Biochemist: The target is an ArsR family transcriptional regulator from Hyphomicrobiales.

Target sequence: MKDCIQPPSHDDDRLARQLAALAHPARLHILRALACRRRSCCKDVVAKLPLAQSTVSQHLKVLADAGLVTVDRRRPHSHYQLDRRALDGLVGQLEGFVAACGTADAAADPLAEPKDTSLV

Starting minibinder: SRDFIGEAQAIYDRAKAIARRRGLPEEILDDFQGGFMDFVMDIDKAPDKEAAFDEFKREYRRFLRRARAA

This is the structural model for those sequences.
């Protein structure tokens, strides 16, 4: 290893897309709201957030496109559900990524200066 | 380009105001809310965005008819 992790793989692309979907406070709040109920209609989600209805719908779309939320299309209301298997998979992928970073450090040049350590 | 989501949000805000002013049964606004949320979720991928918005406006007209009948 020459100071870097292997080039991005298909698994890294999936991990990045799912992490990007989580990188917004409103989307984390939506996921917590969905975790409290088995299924939620749009009214239930909107009532918990100080956001316009269109903004909530766009956040739900981002989460659904990343595979973190499932949408059951029904009249009069679509229903939304947290995909717990997808979250479990995301945790496993992140653990694997971090483990791979550790093996890179086993071959590190002992004279190399420390990299950014913003989160200890 | 045309802001279909902004226009749809304005329509939905009018529907909320009507429902509040008239004291409508909750289901009338709730049914329209479902259609609004689906429109916003789907409009980005719609092959004909103006036609999709026309369908949304027909849903709004349906809401208005229910509001008058209530």
């Amino acid at each position: 290893m020459k100071d870097c992790i292997q080039p991005p793989s298909h698994d890294d692309d999936r991990l990045a897309r799912q992490l990007a979907a989580l990188a917004h406070p409103a989307r984390l709040h939506i996921l917590r709201a969905l975790a409290c109920r088995r299924r939620s209609c749009c009214k239930d989600v909107v009532a918990k957030l100080p956001l316009a209805q269109s903004t909530v719908s766009q956040h739900l779309k981002v989460l659904a496109d990343a595979g973190l939320v499932t949408v059951d299309r029904r009249r009069p209301h679509s229903h939304y559900q947290l995909d717990r298997r997808a979250l479990d998979g995301l945790v496993g992928q992140l653990e694997g990524f971090v483990a791979a970073c550790g093996t890179a450090d086993a071959a590190a040049d002992p004279l190399a200066e420390p990299k950014d350590t913003s989160l200890v | 380009s045309r802001d279909f989501i902004g226009e749809a949000q304005a329509i939905y805000d009018r529907a909320k105001a009507i429902a509040r002013r008239r004291g409508l049964p909750e289901e009338i606004l709730d049914d329209f809310q479902g259609g609004f949320m689906d429109f916003v979720m789907d409009i980005d991928k719609a092959p004909d965005k103006e036609a999709a918005f026309d369908e949304f406006k027909r849903e709004y007209r349906r809401f208005l008819r229910r509001a008058r009948a209530a």

Structural biologist: All structures and binding outcomes here are computed predictions, not measurements.

Biochemist: What does the binder substitution F36I do?

Structural biologist: It is predicted to be neutral and is not kept. Neither version of this helix 2 residue yields a reliably placed binder, so contacts cannot be compared.

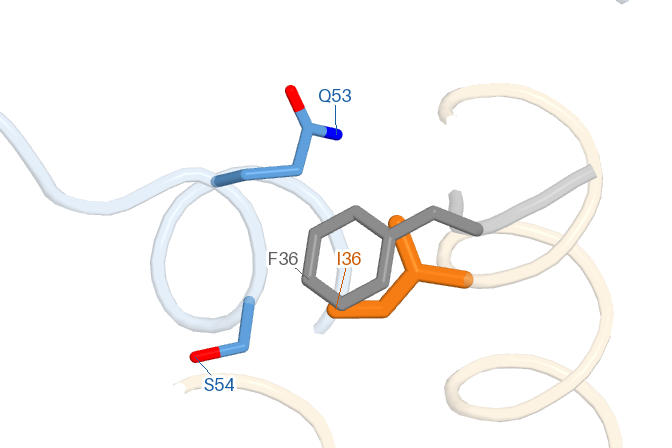
F36I near target Q53 and S54, with the old side chain gray, the new one orange and target residues blue. These views use one predicted model apiece and draw its polar contacts as dashes; the description keeps to bonds found in a majority of the models.

Biochemist: And Q9I, in helix 1?

Structural biologist: It ranks worse, so the start remains the running best. Both placements are uncertain, leaving no contacts to explain why.

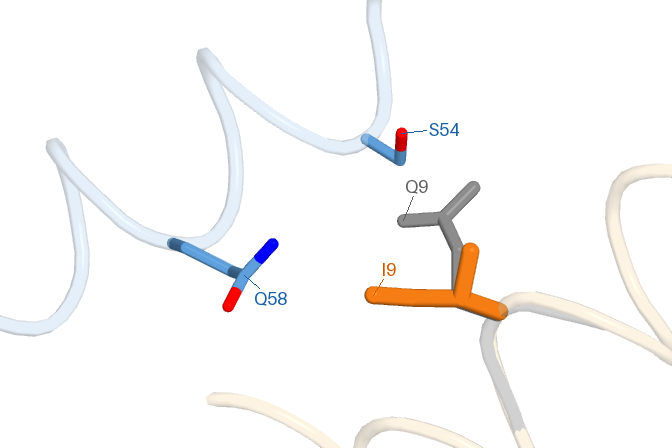
Q9I near target S54 and Q58, with the old binder laid onto the new pose.

Biochemist: What about G34S, in helix 2?

Structural biologist: Predicted binding is stronger, making this the running best. The binder now docks convincingly, with its S34 hydrogen-bonded to the backbone of target S78. The small hydroxyl may anchor it against that loop, and replacing glycine may steady the helix.

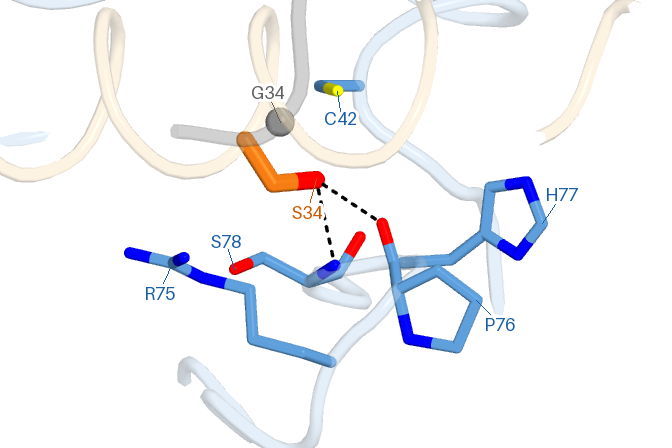
G34S beside target P76, H77 and S78.

Biochemist: How does I5F fare, in helix 1?

Structural biologist: It ranks far worse and is dropped. Binder I5 only grazes target S54 and Q58, yet with phenylalanine the docking becomes uncertain. Perhaps the ring is too bulky for this edge.

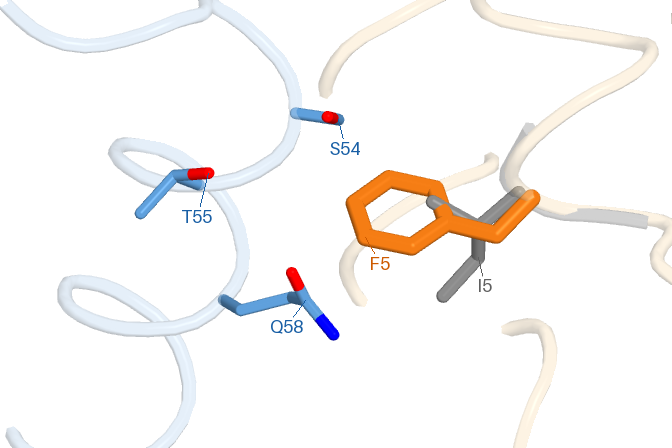
I5F laid onto the earlier pose, near target S54, T55 and Q58.

Biochemist: What happens with Q9E?

Structural biologist: It outperforms the running best in silico and is kept. Glutamate retains a hydrogen bond to target S54, though glutamine's bond to that residue's backbone goes. Target Q53 now rests against binder Q33 instead of M37. These shifts do not clearly explain the gain.

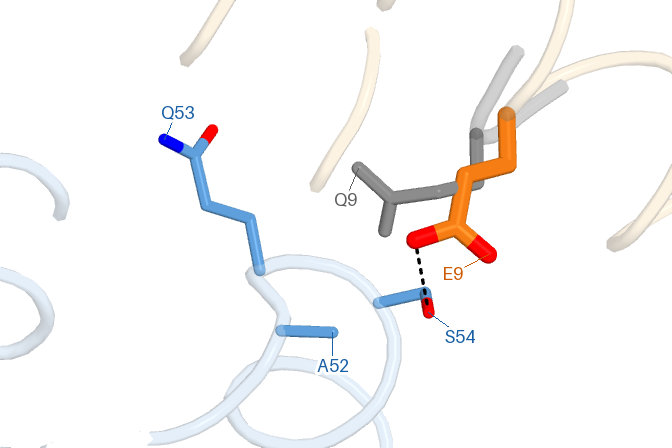
Q9E beside target A52, Q53 and S54.

Biochemist: And M37Y, in helix 2?

Structural biologist: Predicted binding is far weaker, so methionine stays. It nestles against target C42, V46, V56 and S57, and its backbone hydrogen-bonds to S57. Tyrosine leaves no dependable placement, suggesting that this largely nonpolar patch suits a flexible, unbranched chain.

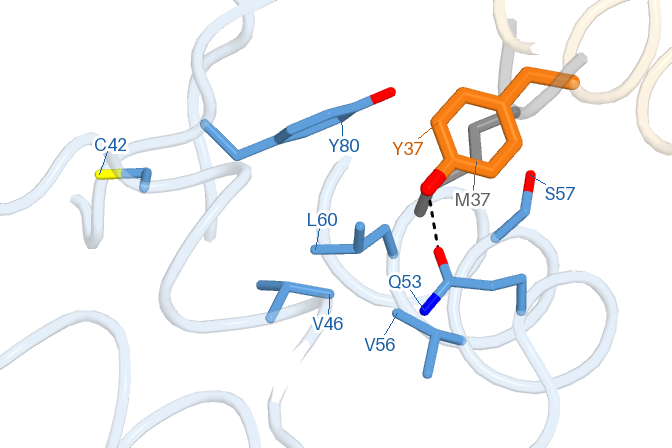
M37Y among target C42, V46, V56 and S57.

Biochemist: What comes of the trial S34T+F36Q+M37V?

Structural biologist: It is far inferior by the score and is discarded. Binder position 34 switches its hydrogen bond from the backbone of target S78 to that of P76. Glutamine trades the ring's packing against target Q53 and S54 for a bond to Q53, while valine loses target V46 and V56. Lost packing may matter, but no substitution can be singled out.

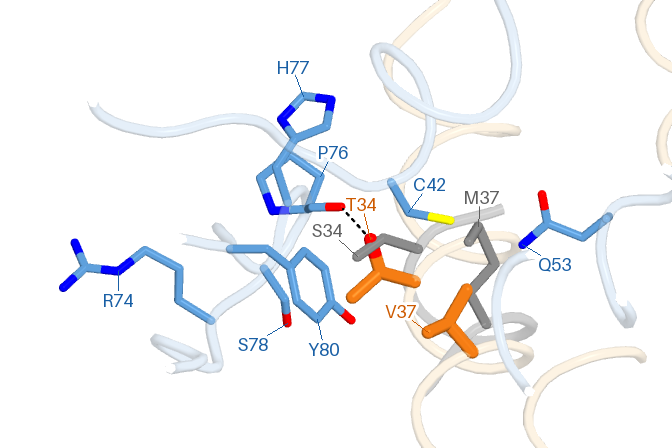
S34T+M37V near target C42, Q53, P76 and S78.

Biochemist: And E9S+D30E+K45H?

Structural biologist: This set underperforms badly in silico and is dropped. Beforehand, binder E9 bonds to target S54, while binder D30 and K45 in helix 2 form salt bridges with target K43 and D65, respectively. The variant's position is too uncertain to say which change matters.

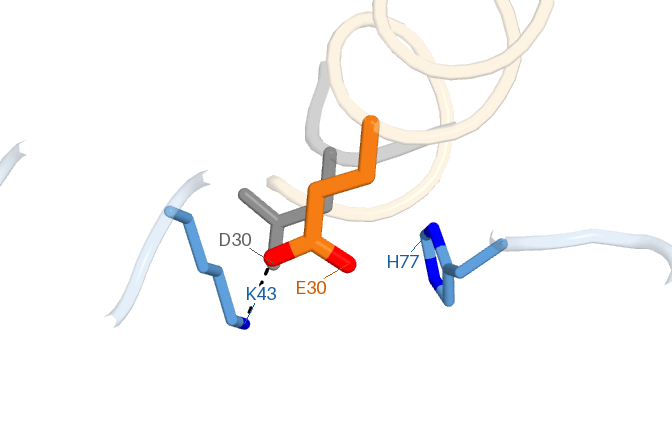
D30E near target K43 and H77.

Biochemist: What about D31E+D44L+R62D?

Structural biologist: The combination is predicted to be beneficial, and all three carry forward. In helix 2, binder position 31 exchanges a hydrogen bond to target H77 for packing against P76 and H77, and position 44 loses a faint contact with target K61. Binder position 62, in helix 3, has no lasting contact either way. Binder M37 also regains target Q53. The credit cannot be divided.

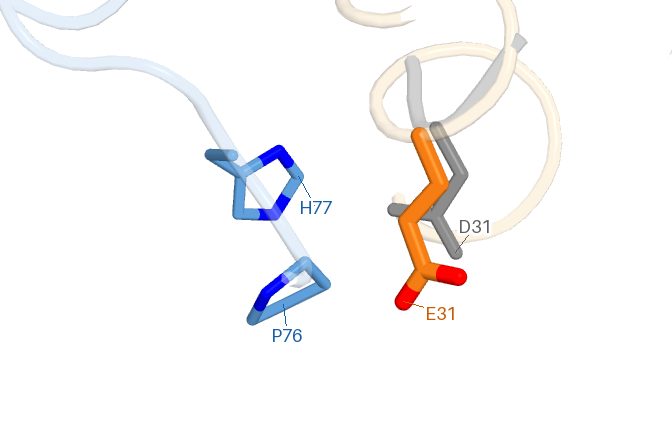
D31E beside target P76 and H77.

Biochemist: How does E9H+E26D+D42N compare?

Structural biologist: It ranks far worse, so none is kept. In the running best, binder E9 bonds to target S54, and binder E26 and D42 in helix 2 pair with target K43 and R73. The variant cannot be placed reliably, possibly because these polar links are disturbed.

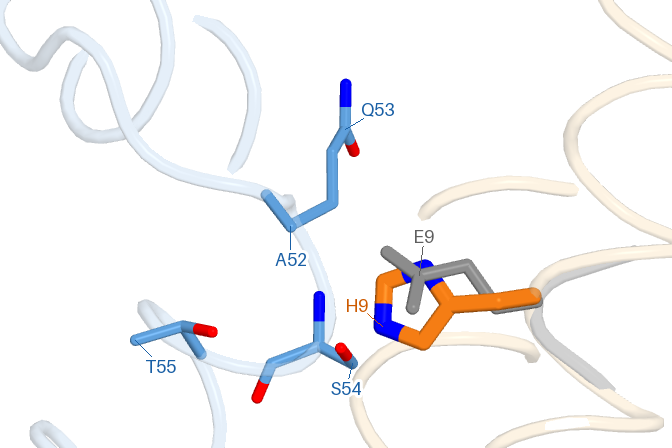
E9H laid onto the earlier pose, near target Q53 and S54.

Biochemist: And D42L alone?

Structural biologist: It is predicted to be strongly deleterious and is rejected. The salt bridge to target R73 gives way to a glancing contact, and binder K45 approaches the likewise positive target K61. The negative charge at position 42 probably matters.

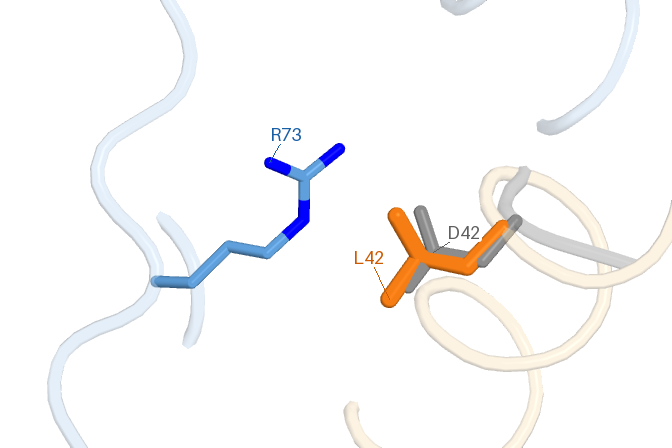
D42L beside target R73.

Biochemist: What does P47D do, in a binder loop?

Structural biologist: It ranks about the same, and proline stays. Neither residue contacts the target consistently, which fits a neutral result.

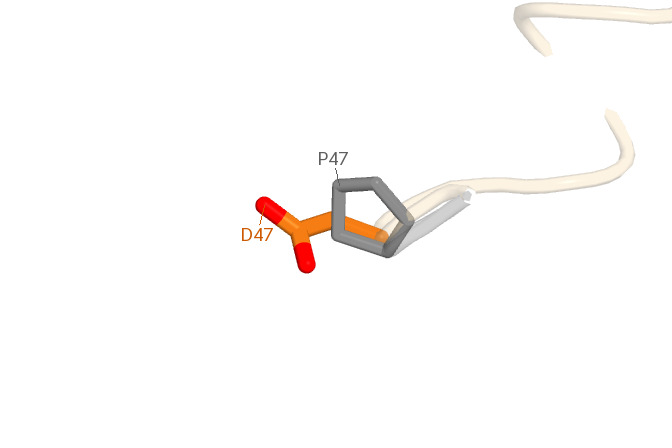
P47D, with no target residue close enough to draw.

Biochemist: What about S34D?

Structural biologist: Predicted binding is much weaker, so serine remains. Aspartate still bonds to the backbone of target S78 and adds that of H77, while new salt bridges form elsewhere with target R75. However, binder M37 loses target V46, binder M41 trades target V71 for Y80, and binder D38 loses its bond to target S78. The larger, charged residue may shift the helix at a cost the added bonds cannot repay.

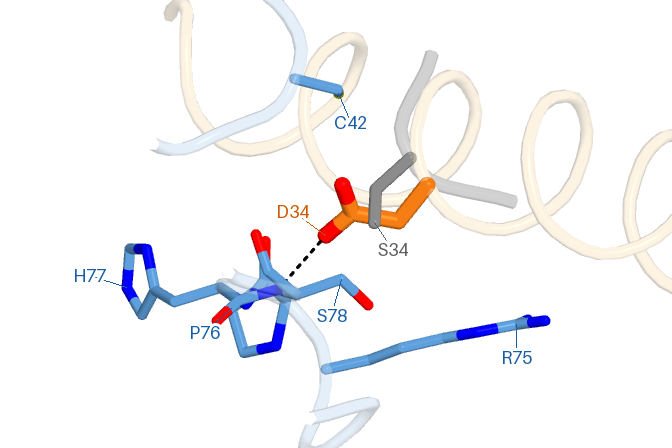
S34D beside target R75, H77 and S78.

Biochemist: And K45D?

Structural biologist: It is superior by the score and becomes the running best. Lysine merely brushes target K61, whereas aspartate forms a salt bridge with it. That attraction seems to outweigh sitting near the negative target D65.

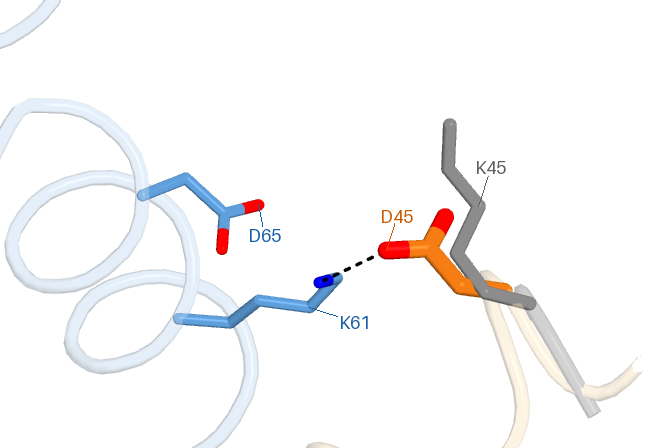
K45D near target K61 and D65.

Biochemist: How does E9R+Q33E+D38G turn out?

Structural biologist: It greatly underperforms in silico and is dropped. Binder E9 normally bonds to target S54. In helix 2, binder Q33 lies against target C42 and bonds to Q53, and binder D38 pairs with target R73 and bonds to S78. With all three replaced, the docking is unreliable and their separate effects are unknown.

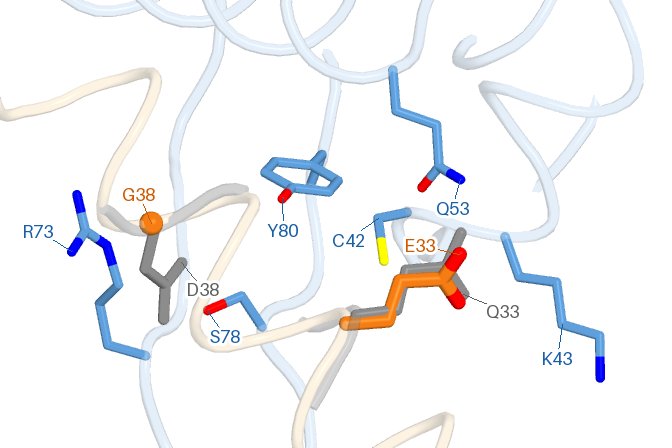
Q33E+D38G laid onto the earlier pose, near target C42, Q53, R73 and S78.

Biochemist: What about I43V, in helix 2?

Structural biologist: Predicted binding is essentially unchanged, and isoleucine stays. Neither side chain steadily engages the target, so the trimming presumably costs little.

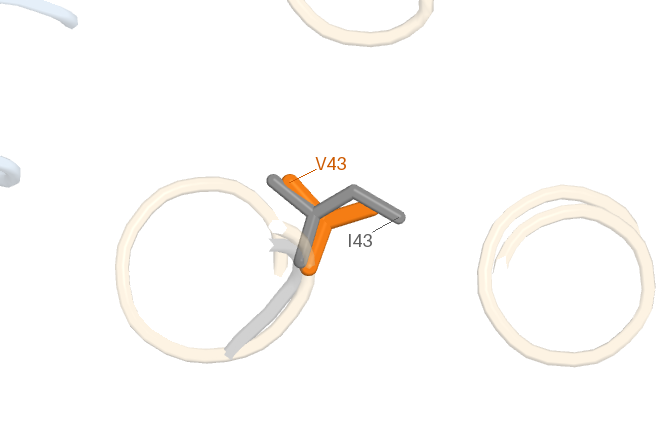
I43V, with no target residue near enough to show.

Biochemist: And the trial E9S+D30P+L44V?

Structural biologist: It ranks far worse and is not kept. Serine loses the hydrogen bond to target S54. Proline still touches target K43, but the salt bridges to it from binder D30 and E26 both vanish. Binder position 44 only moves its light contact from target Q58 to K61. Lost polar links or a proline-distorted helix could be responsible, though neither is isolated.

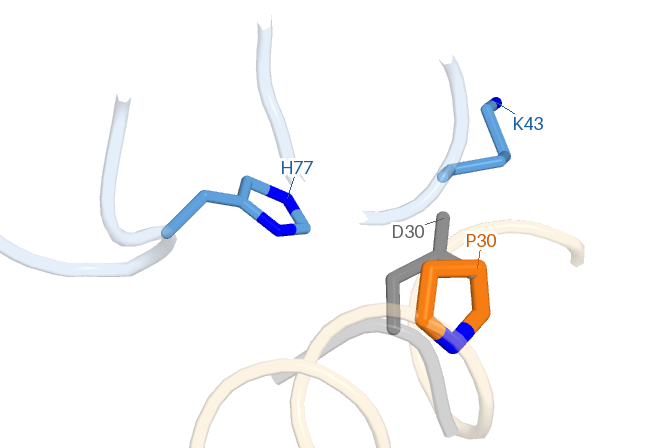
D30P near target K43 and H77.

Biochemist: Which design is best overall?

Structural biologist: The one carrying Q9E+D31E+G34S+D44L+K45D+R62D. It ranks far better than the start, and its interface is predicted with confidence.

Its sequence: SRDFIGEAEAIYDRAKAIARRRGLPEEILDEFQSGFMDFVMDILDAPDKEAAFDEFKREYRDFLRRARAA

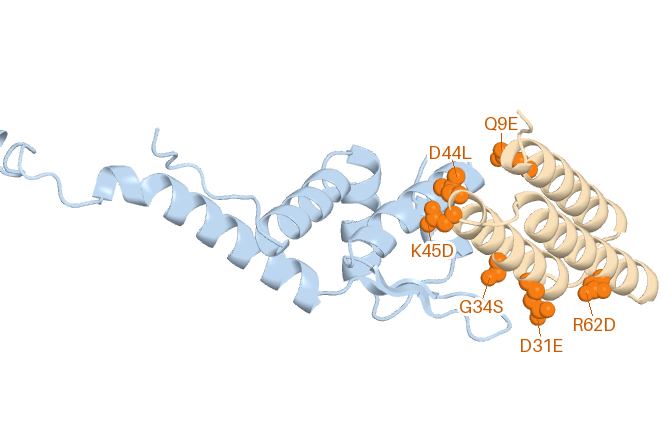
The final complex, with the target pale blue, the binder pale orange and side chains that differ from the start as orange spheres.

Biochemist: What does this target want from a binder?

Structural biologist: The predictions favor an interface carried by binder helix 2, with a nonpolar center. There, flexible M37 meets target C42 and V56, binder F36 and V40 cover the target helix around S54, and binder M41 reaches target L60 and V71.

Around that center, they favor acids facing the target's positive residues: binder E26 and D30 for K43, D38 and D42 for R73, and D45 for K61. Hydrogen bonds complete the fit, from a small serine at binder position 34 to the backbone of target S78, from binder E9 to target S54, and from binder Y12 and Q33 to target Q53.

They disfavor phenylalanine at binder position 5, tyrosine at 37, aspartate at 34 and leucine at 42, along with combinations that disturb several of these polar links together. The substitutions at 43 and 47, which lack steady target contact, offer no predicted gain.